Biochemist: A tryptophan on one of the target's helices stands out at this site, with a tyrosine and several charged side chains nearby. The target is a helix-turn-helix domain-containing protein, and the starting design is a 94-residue minibinder.

Target sequence: MTNEKNLKMPFWLKLNMTIKEAAAYSNIGINRIEELLKQPKCNFVLYVGNKKLVKRKEFEQYISKSIEL

Starting binder: SLESLMSVASLSFKLILHYLRKYEKSKSKKRKRRLRKQIRKYANIIKESIRLVGGLSPEERKEFKRLVRRYLRKLEKEDNPVAKEFYRELKRAL

Predicted structure:
Amino acid sequence: MTNEKNLKMPFWLKLNMTIKEAAAYSNIGINRIEELLKQPKCNFVLYVGNKKLVKRKEFEQYISKSIEL
Amino acid sequence: SLESLMSVASLSFKLILHYLRKYEKSKSKKRKRRLRKQIRKYANIIKESIRLVGGLSPEERKEFKRLVRRYLRKLEKEDNPVAKEFYRELKRAL
Repeated sequence: MTNEKNLKMPFWLKLNMTIKEAAAYSNIGINRIEELLKQPKCNFVLYVGNKKLVKRKEFEQYISKSIEL
Repeated sequence: SLESLMSVASLSFKLILHYLRKYEKSKSKKRKRRLRKQIRKYANIIKESIRLVGGLSPEERKEFKRLVRRYLRKLEKEDNPVAKEFYRELKRAL
């Protein structure tokens, strides 16, 4: 029981996030993130088998740049 | 790691400042309430980052605290009650 509390780090420190986690972190909608991941110049998508993950560090750079516009 | 905690805290502060400016411009009570919730979210991430840095070396903790203090000075310069509320809360957590 108590070990479950200590095994999980916050999702926002994960190196690679699920699309759902990236949406929760960034406050960008799931559909919009999926659109961004499709773009050929997207540098924050990682393909692992059949699923797409979001690379946190690159995604953070994207967010930071977006709010400065 | 220190790099990850600093990166997350930096982005969280930038988002707080971004949402505070939108909050000031908004005329909608509903939008203001939503924006305040977003500011709360990133303030909580910063507070958790402050807690987690305790597991790092003294030198790394000092470097992280220096970053947080730089952003706190920016937050302090915001002239509105919401900014003052979050400034006091985050300073207290530090």

How do they meet?

Structural biologist: All structures and binding outcomes here are computed, not measured. The binder's first helix runs from the target's R56 and K57 to its I67, while the second lies against the target's Y25, N27 and P10. Both touch that tryptophan, W12. Each round is compared with the parent, the best design so far.

Biochemist: Should I prioritize S4D when choosing which binders to make?

Structural biologist: No, predicted binding falls. S4, on the binder's first helix, hydrogen-bonds to the target's R56. Aspartate forms salt bridges with both R56 and K57, which looks attractive, but the cost of stripping water from a charged group may outweigh them. Serine stays.

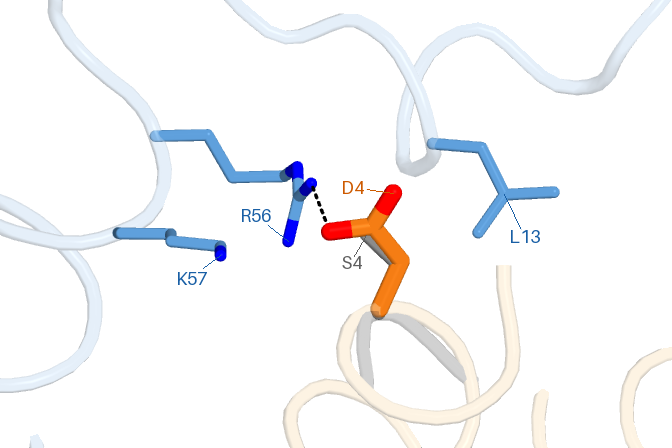
S4D beside the target's R56 and K57, with the old side chain gray, the new one orange and target residues blue. Throughout, dashed lines are the polar contacts of just the one model drawn; a bond that most other predictions lack is treated as absent in the text.

Biochemist: How do you rate L15M+Q38Y?

Structural biologist: Most likely beneficial to predicted binding. On the first helix, L15 packs against the target's I67, and the flexible methionine reaches I63 as well. On the second, tyrosine replaces Q38's hydrogen bond to the target's N27 with packing against it. The binder also gains hydrogen bonds from S7 to the target's R56 and from Y19 to N27. Broader coverage may explain the gain, though neither change can be credited alone. Both enter the parent.

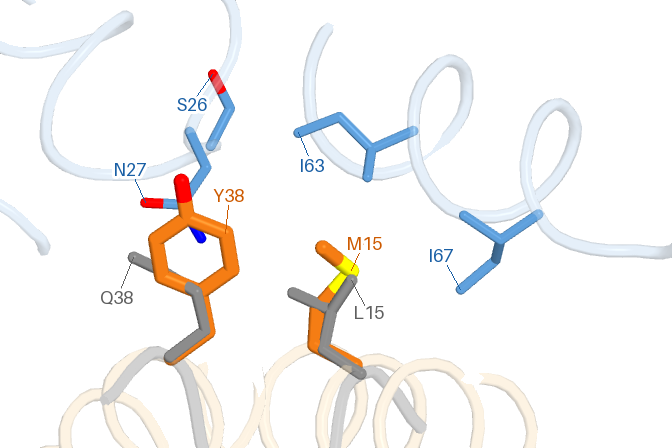
L15M+Q38Y with the target's N27, I63 and I67.

Biochemist: On this new parent, does S4D disrupt association with the target?

Structural biologist: Yes, it is predicted to. Aspartate again replaces serine's hydrogen bond with a salt bridge to the target's R56, now without K57, and the binder's S7 loses its bond to R56. In both backgrounds, the neutral hydroxyl seems to suit this spot better than a charge.

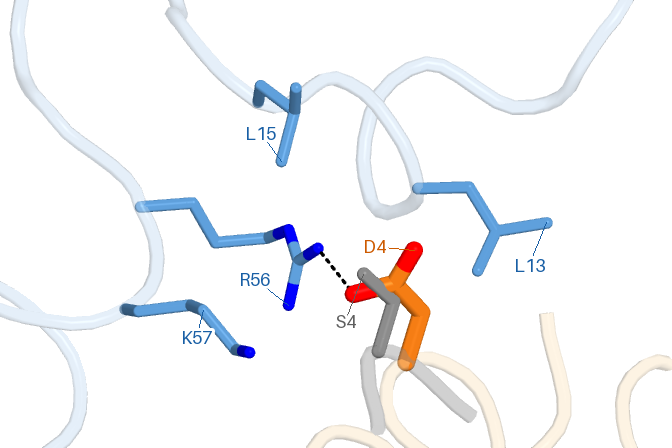
S4D near the target's R56 and K57.

Biochemist: Should S4W be a priority?

Structural biologist: No, expected binding drops sharply. Serine's hydrogen bond to the target's R56 gives way to a complex that cannot be modelled reliably, so I can't describe new contacts. The bulky indole may simply not fit.

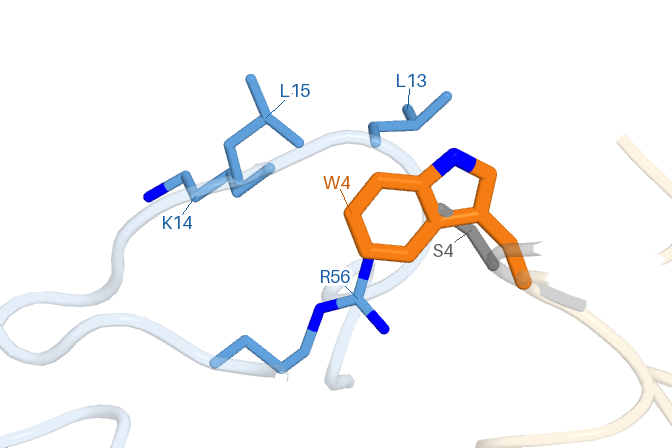
S4W near the target's L13, L15 and R56.

Biochemist: What is your rating of V8T+K14E?

Structural biologist: Very harmful, by the prediction. The binder's V8, on the first helix, packs against the target's W12 and R56. Threonine keeps W12, trades R56 for Y25 and hydrogen-bonds to E60. Further along that helix, glutamate retains K14's hydrogen bond to the target's S64, while the binder's S7 loses R56. A hydroxyl in a greasy contact could be costly, as could the charge reversal, and this round cannot separate them.

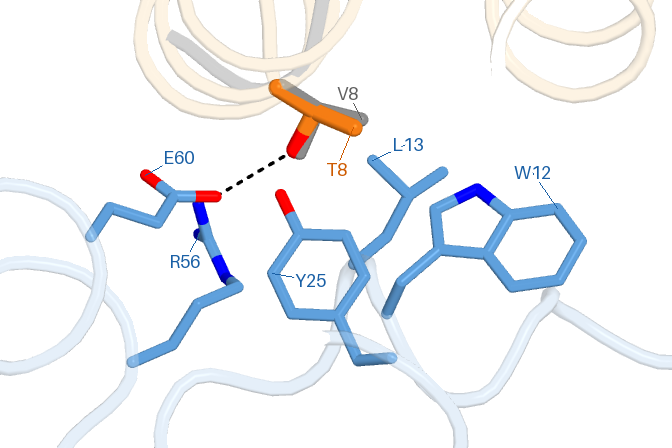
V8T among the target's W12, Y25, R56 and E60.

Biochemist: Does E48Q disturb the association?

Structural biologist: No, predicted association is about the same. On the binder's second helix, glutamate and glutamine both rest against the target's W12. That suggests the contact depends on their similar shape more than on charge. The parent keeps E48.

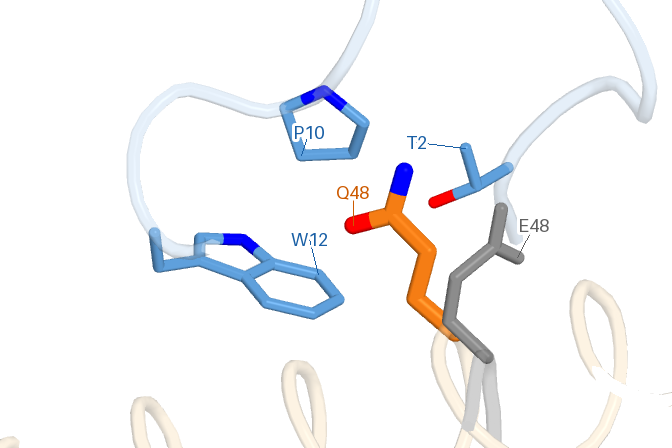
E48Q beside the target's P10 and W12.

Biochemist: Would you put K41D high on the list?

Structural biologist: No, modelled binding falls a long way. In the parent, K41 reaches from the second helix to hydrogen-bond with the backbone of the target's A24 and with N27. Aspartate holds no lasting contact, and the binder's Y19 and Y42 lose their bonds to N27 too. It is short and cannot donate to a backbone carbonyl, which probably unsettles this polar network.

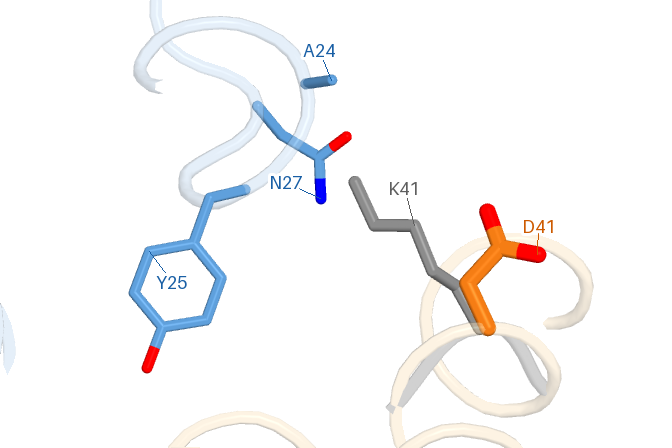
K41D with the target's A24, Y25 and N27.

Biochemist: How would you judge E3K+V8L?

Structural biologist: Severely harmful to expected binding. In the parent, E3 near the start of the first helix forms a salt bridge with the target's K57, and V8 packs on the target's W12 and R56. The variant has no trustworthy placement. Lysine might repel K57 and leucine might crowd W12, but either could be responsible.

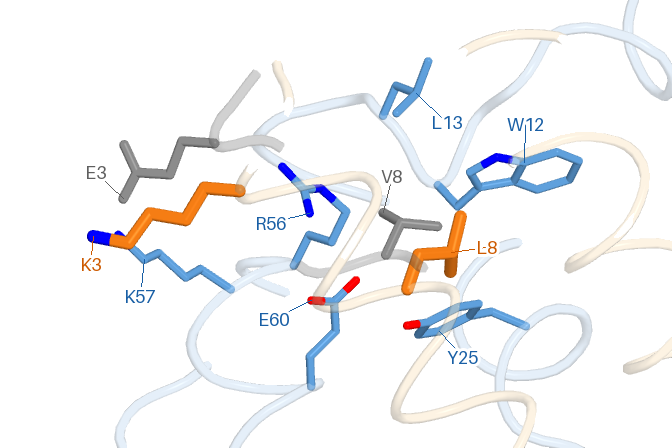
E3K+V8L with the target's W12, R56 and K57.

Biochemist: Does E3Q+L5R interfere with association?

Structural biologist: Yes, severely, according to the prediction. Glutamine removes the charge that pairs with the target's K57, and arginine replaces a first-helix leucine that packs on the target's L13. No dependable bound arrangement emerges, so I can't say which loss matters more.

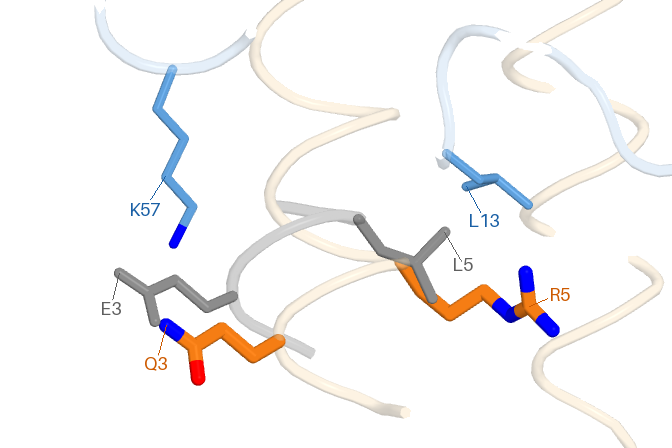
E3Q+L5R beside the target's L13 and K57.

Biochemist: Should I prioritize L11F?

Structural biologist: Yes, predicted binding rises. L11, midway along the binder's first helix, packs against the target's Y25, E60, I63 and S64. Phenylalanine keeps all but S64. Elsewhere, the binder's S7, K14 and M15 lose their respective contacts with the target's R56, S64 and I67. I infer that the broad ring fits against Y25 and I63 well enough to outweigh those losses. F11 joins the parent.

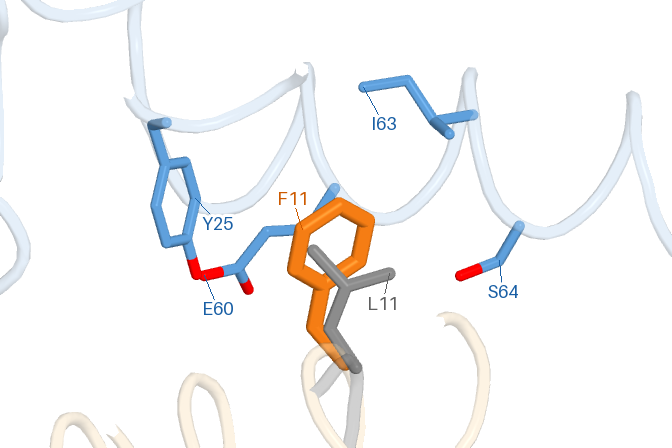
L11F among the target's Y25, E60, I63 and S64.

Biochemist: Rate F11I as a change to that parent.

Structural biologist: Most likely very harmful to computed binding. Isoleucine touches the target's E60 and S64 but misses Y25 and I63, which both leucine and phenylalanine reach. The binder's K14 and M15 regain the target's S64 and I67, to no avail. Being hydrophobic seems insufficient here, and branching close to the backbone probably gives the wrong shape.

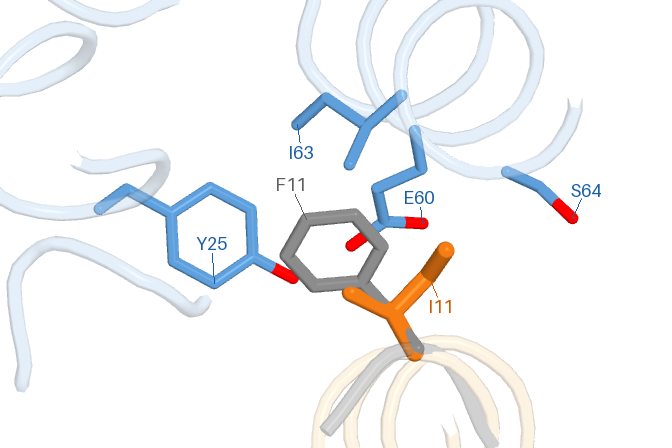
F11I with the target's Y25, E60, I63 and S64.

Biochemist: Does F11D disrupt the complex?

Structural biologist: Yes, the predicted disruption is large. The ring that packs on the target's Y25, E60 and I63 is gone, and the binder can no longer be placed with confidence. A short carboxylate would plausibly leave the hydrophobic surface uncovered while repelling E60.

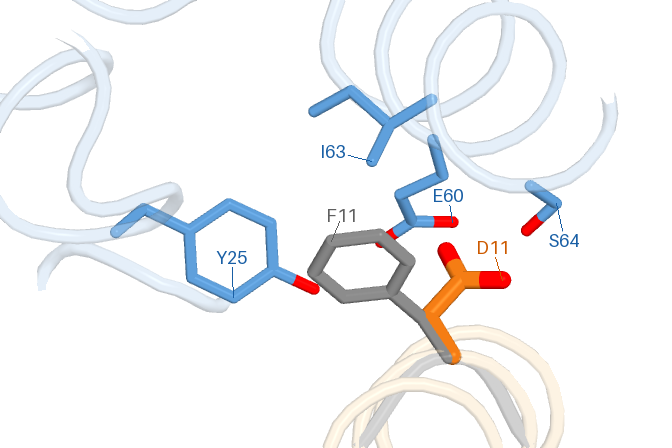
F11D laid onto the parent's pose, with the target's Y25, E60 and I63.

Biochemist: Is I45R+E48M worth prioritizing?

Structural biologist: No, expected binding declines. The binder's I45, on the second helix, packs against the target's W12 and Y25. Arginine keeps both and adds hydrogen bonds to the backbone of the target's A24 and Y25, while methionine touches W12 as E48 does. The binder's S7 regains the target's R56, but its Y42 loses N27. These contacts don't clearly explain the decline, though placing a charge where isoleucine sits may carry a cost.

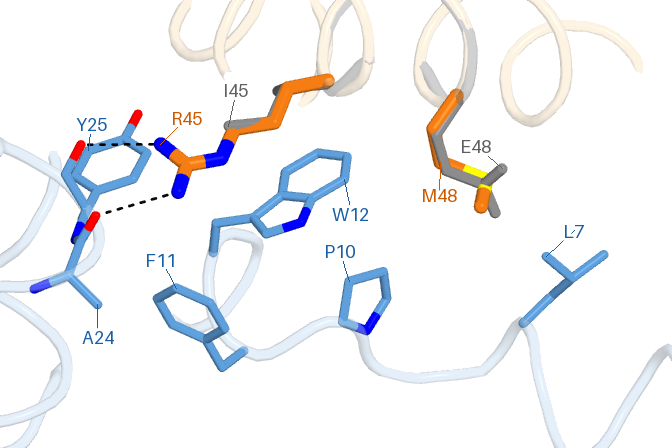
I45R+E48M near the target's W12, A24 and Y25.

Biochemist: How does V8T rate by itself?

Structural biologist: Strongly harmful, in the model. Threonine still touches the target's W12, but loses valine's packing on R56 and hydrogen-bonds to Y25. The two side chains are nearly the same size, so polarity is the likely problem. This change could account for the drop with V8T+K14E, although that doesn't clear K14E.

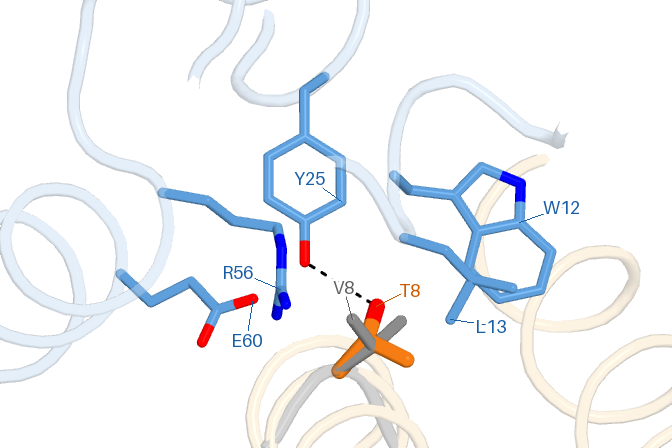
V8T with the target's W12, Y25 and R56.

Biochemist: Does L5R+I45V weaken the association?

Structural biologist: Yes, it is predicted to weaken. Arginine leaves the target's L13, where leucine packs, and lies on W12. The shorter valine loses the target's Y25 and only grazes W12. The binder's S4 and S49 pick up W12, and its V8 meets the target's own F11. The interface seems to rearrange without replacing the lost hydrophobic packing, though the blame can't be divided.

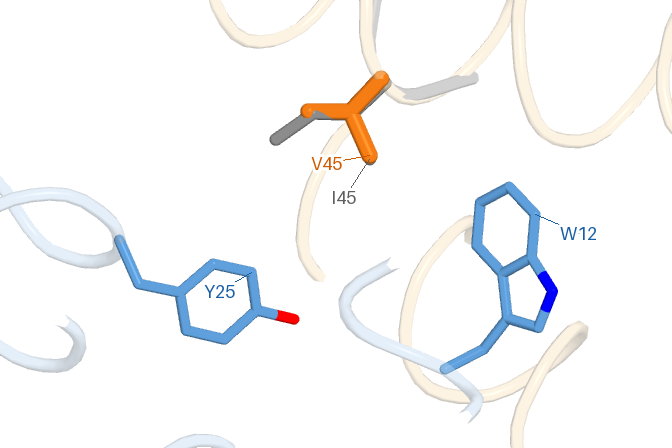
I45V beside the target's W12 and Y25.

Biochemist: Should I give K41Q priority?

Structural biologist: There is no particular reason to, as predicted binding is about unchanged. Glutamine preserves lysine's hydrogen bonds to the target's A24 backbone and N27. Taken with the aspartate result, this suggests the position needs reach and a hydrogen-bond donor, with the positive charge optional. The parent keeps K41.

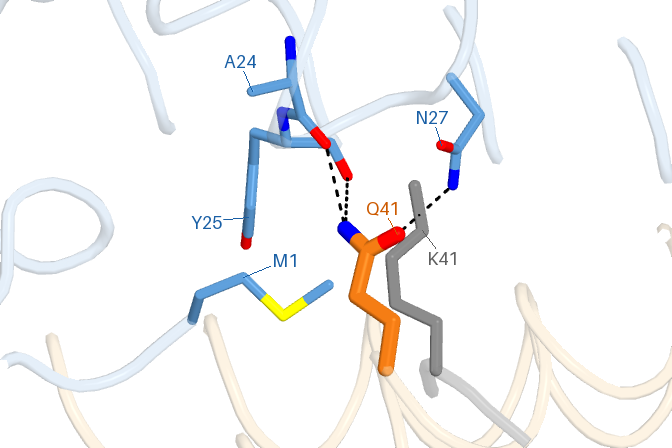
K41Q with the target's A24, Y25 and N27.

Biochemist: What rating does V8F get?

Structural biologist: Very harmful to modelled binding, most likely. Phenylalanine keeps valine's contacts with the target's W12 and R56 and extends to L13, but the binder's L5 loses L13. The ring may be displacing its neighbor. Together with the threonine and leucine variants, it points to a spot that favors something both small and nonpolar.

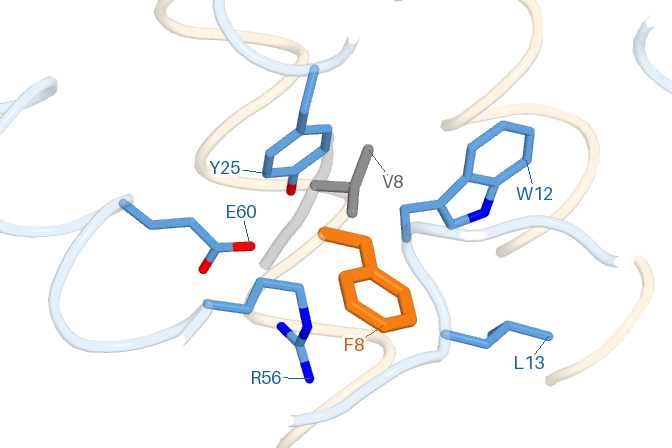
V8F among the target's W12, L13 and R56.

Biochemist: Does I45G+E48M disrupt association?

Structural biologist: Yes, markedly, in the prediction. Glycine gives up isoleucine's packing on the target's Y25 and hardly meets W12, while methionine at 48 sits on the target's P10 instead of W12. The binder's E3, V8 and K41 gain packing on the target's K57, L13 and W12, respectively. Glycine probably leaves a gap and may loosen the helix, but E48M's share is unresolved.

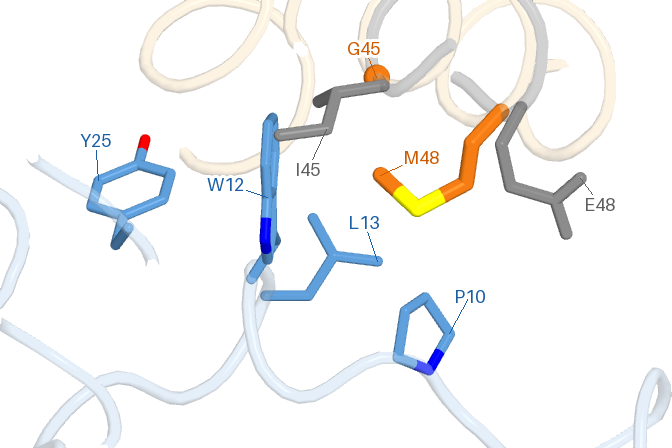
I45G+E48M with the target's P10, W12 and Y25.

Biochemist: Should I move K14Q up the list?

Structural biologist: There is little reason to, since expected binding stays about level. In this parent, the binder's K14 only brushes the target's S64 and I67. Glutamine hydrogen-bonds to S64, but such a bond may be worth little more than one to water. K14 stays.

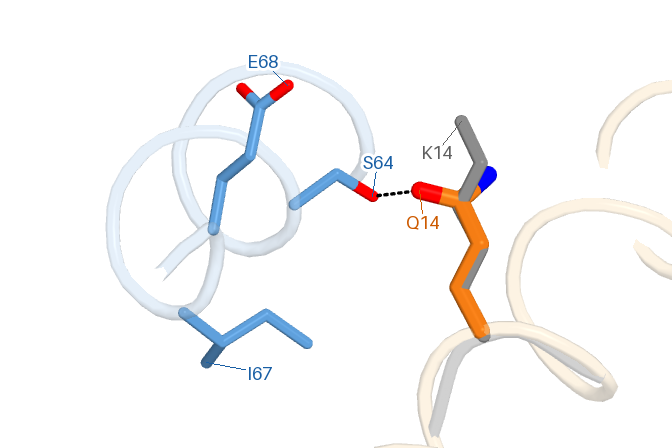
K14Q near the target's S64 and I67.

Biochemist: Which design comes out best overall?

Structural biologist: The one carrying L11F+L15M+Q38Y. It is predicted to bind far better than the starting design, and its interface is modelled with confidence.

Final binder: SLESLMSVASFSFKMILHYLRKYEKSKSKKRKRRLRKYIRKYANIIKESIRLVGGLSPEERKEFKRLVRRYLRKLEKEDNPVAKEFYRELKRAL

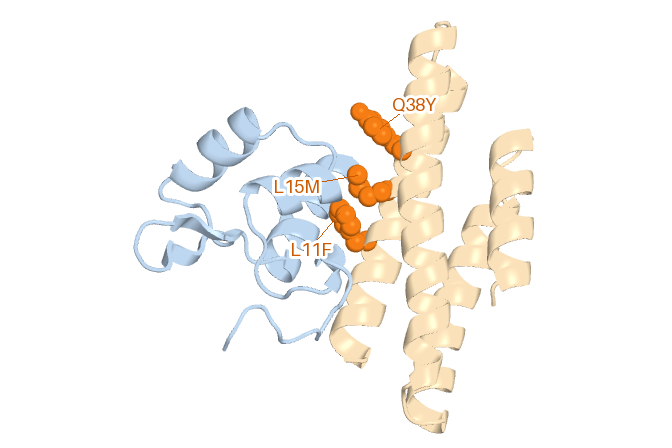
The whole final complex, with the target pale blue, the binder pale orange and side chains that differ from the start as orange spheres.

Biochemist: So what does this target want from a binder?

Structural biologist: The predictions favor a closely fitted hydrophobic core. That means a small nonpolar valine at binder position 8 against the target's W12, and phenylalanine at 11 against the target's Y25 and I63. They also favor keeping the binder's I45 across W12 and Y25 and its L5 on the target's L13, though that evidence comes from paired changes. Likewise, the binder's M15 and Y38, on the target's I63 and N27, are supported only as a pair.

Around that core, they favor a small neutral serine at binder position 4 for the target's R56, and a long donor, lysine or glutamine, at 41 for the target's A24 backbone and N27. The binder's E3 salt bridge to the target's K57 looks worth keeping, although it is never changed alone. Binder positions 14 and 48 tolerate glutamine.

The predictions argue against aspartate at binder positions 4, 11 and 41, bulk at 4 or 8, a hydroxyl at 8 and isoleucine at 11. On this surface, an extra salt bridge or hydrogen bond is not expected to make up for a side chain that fits poorly.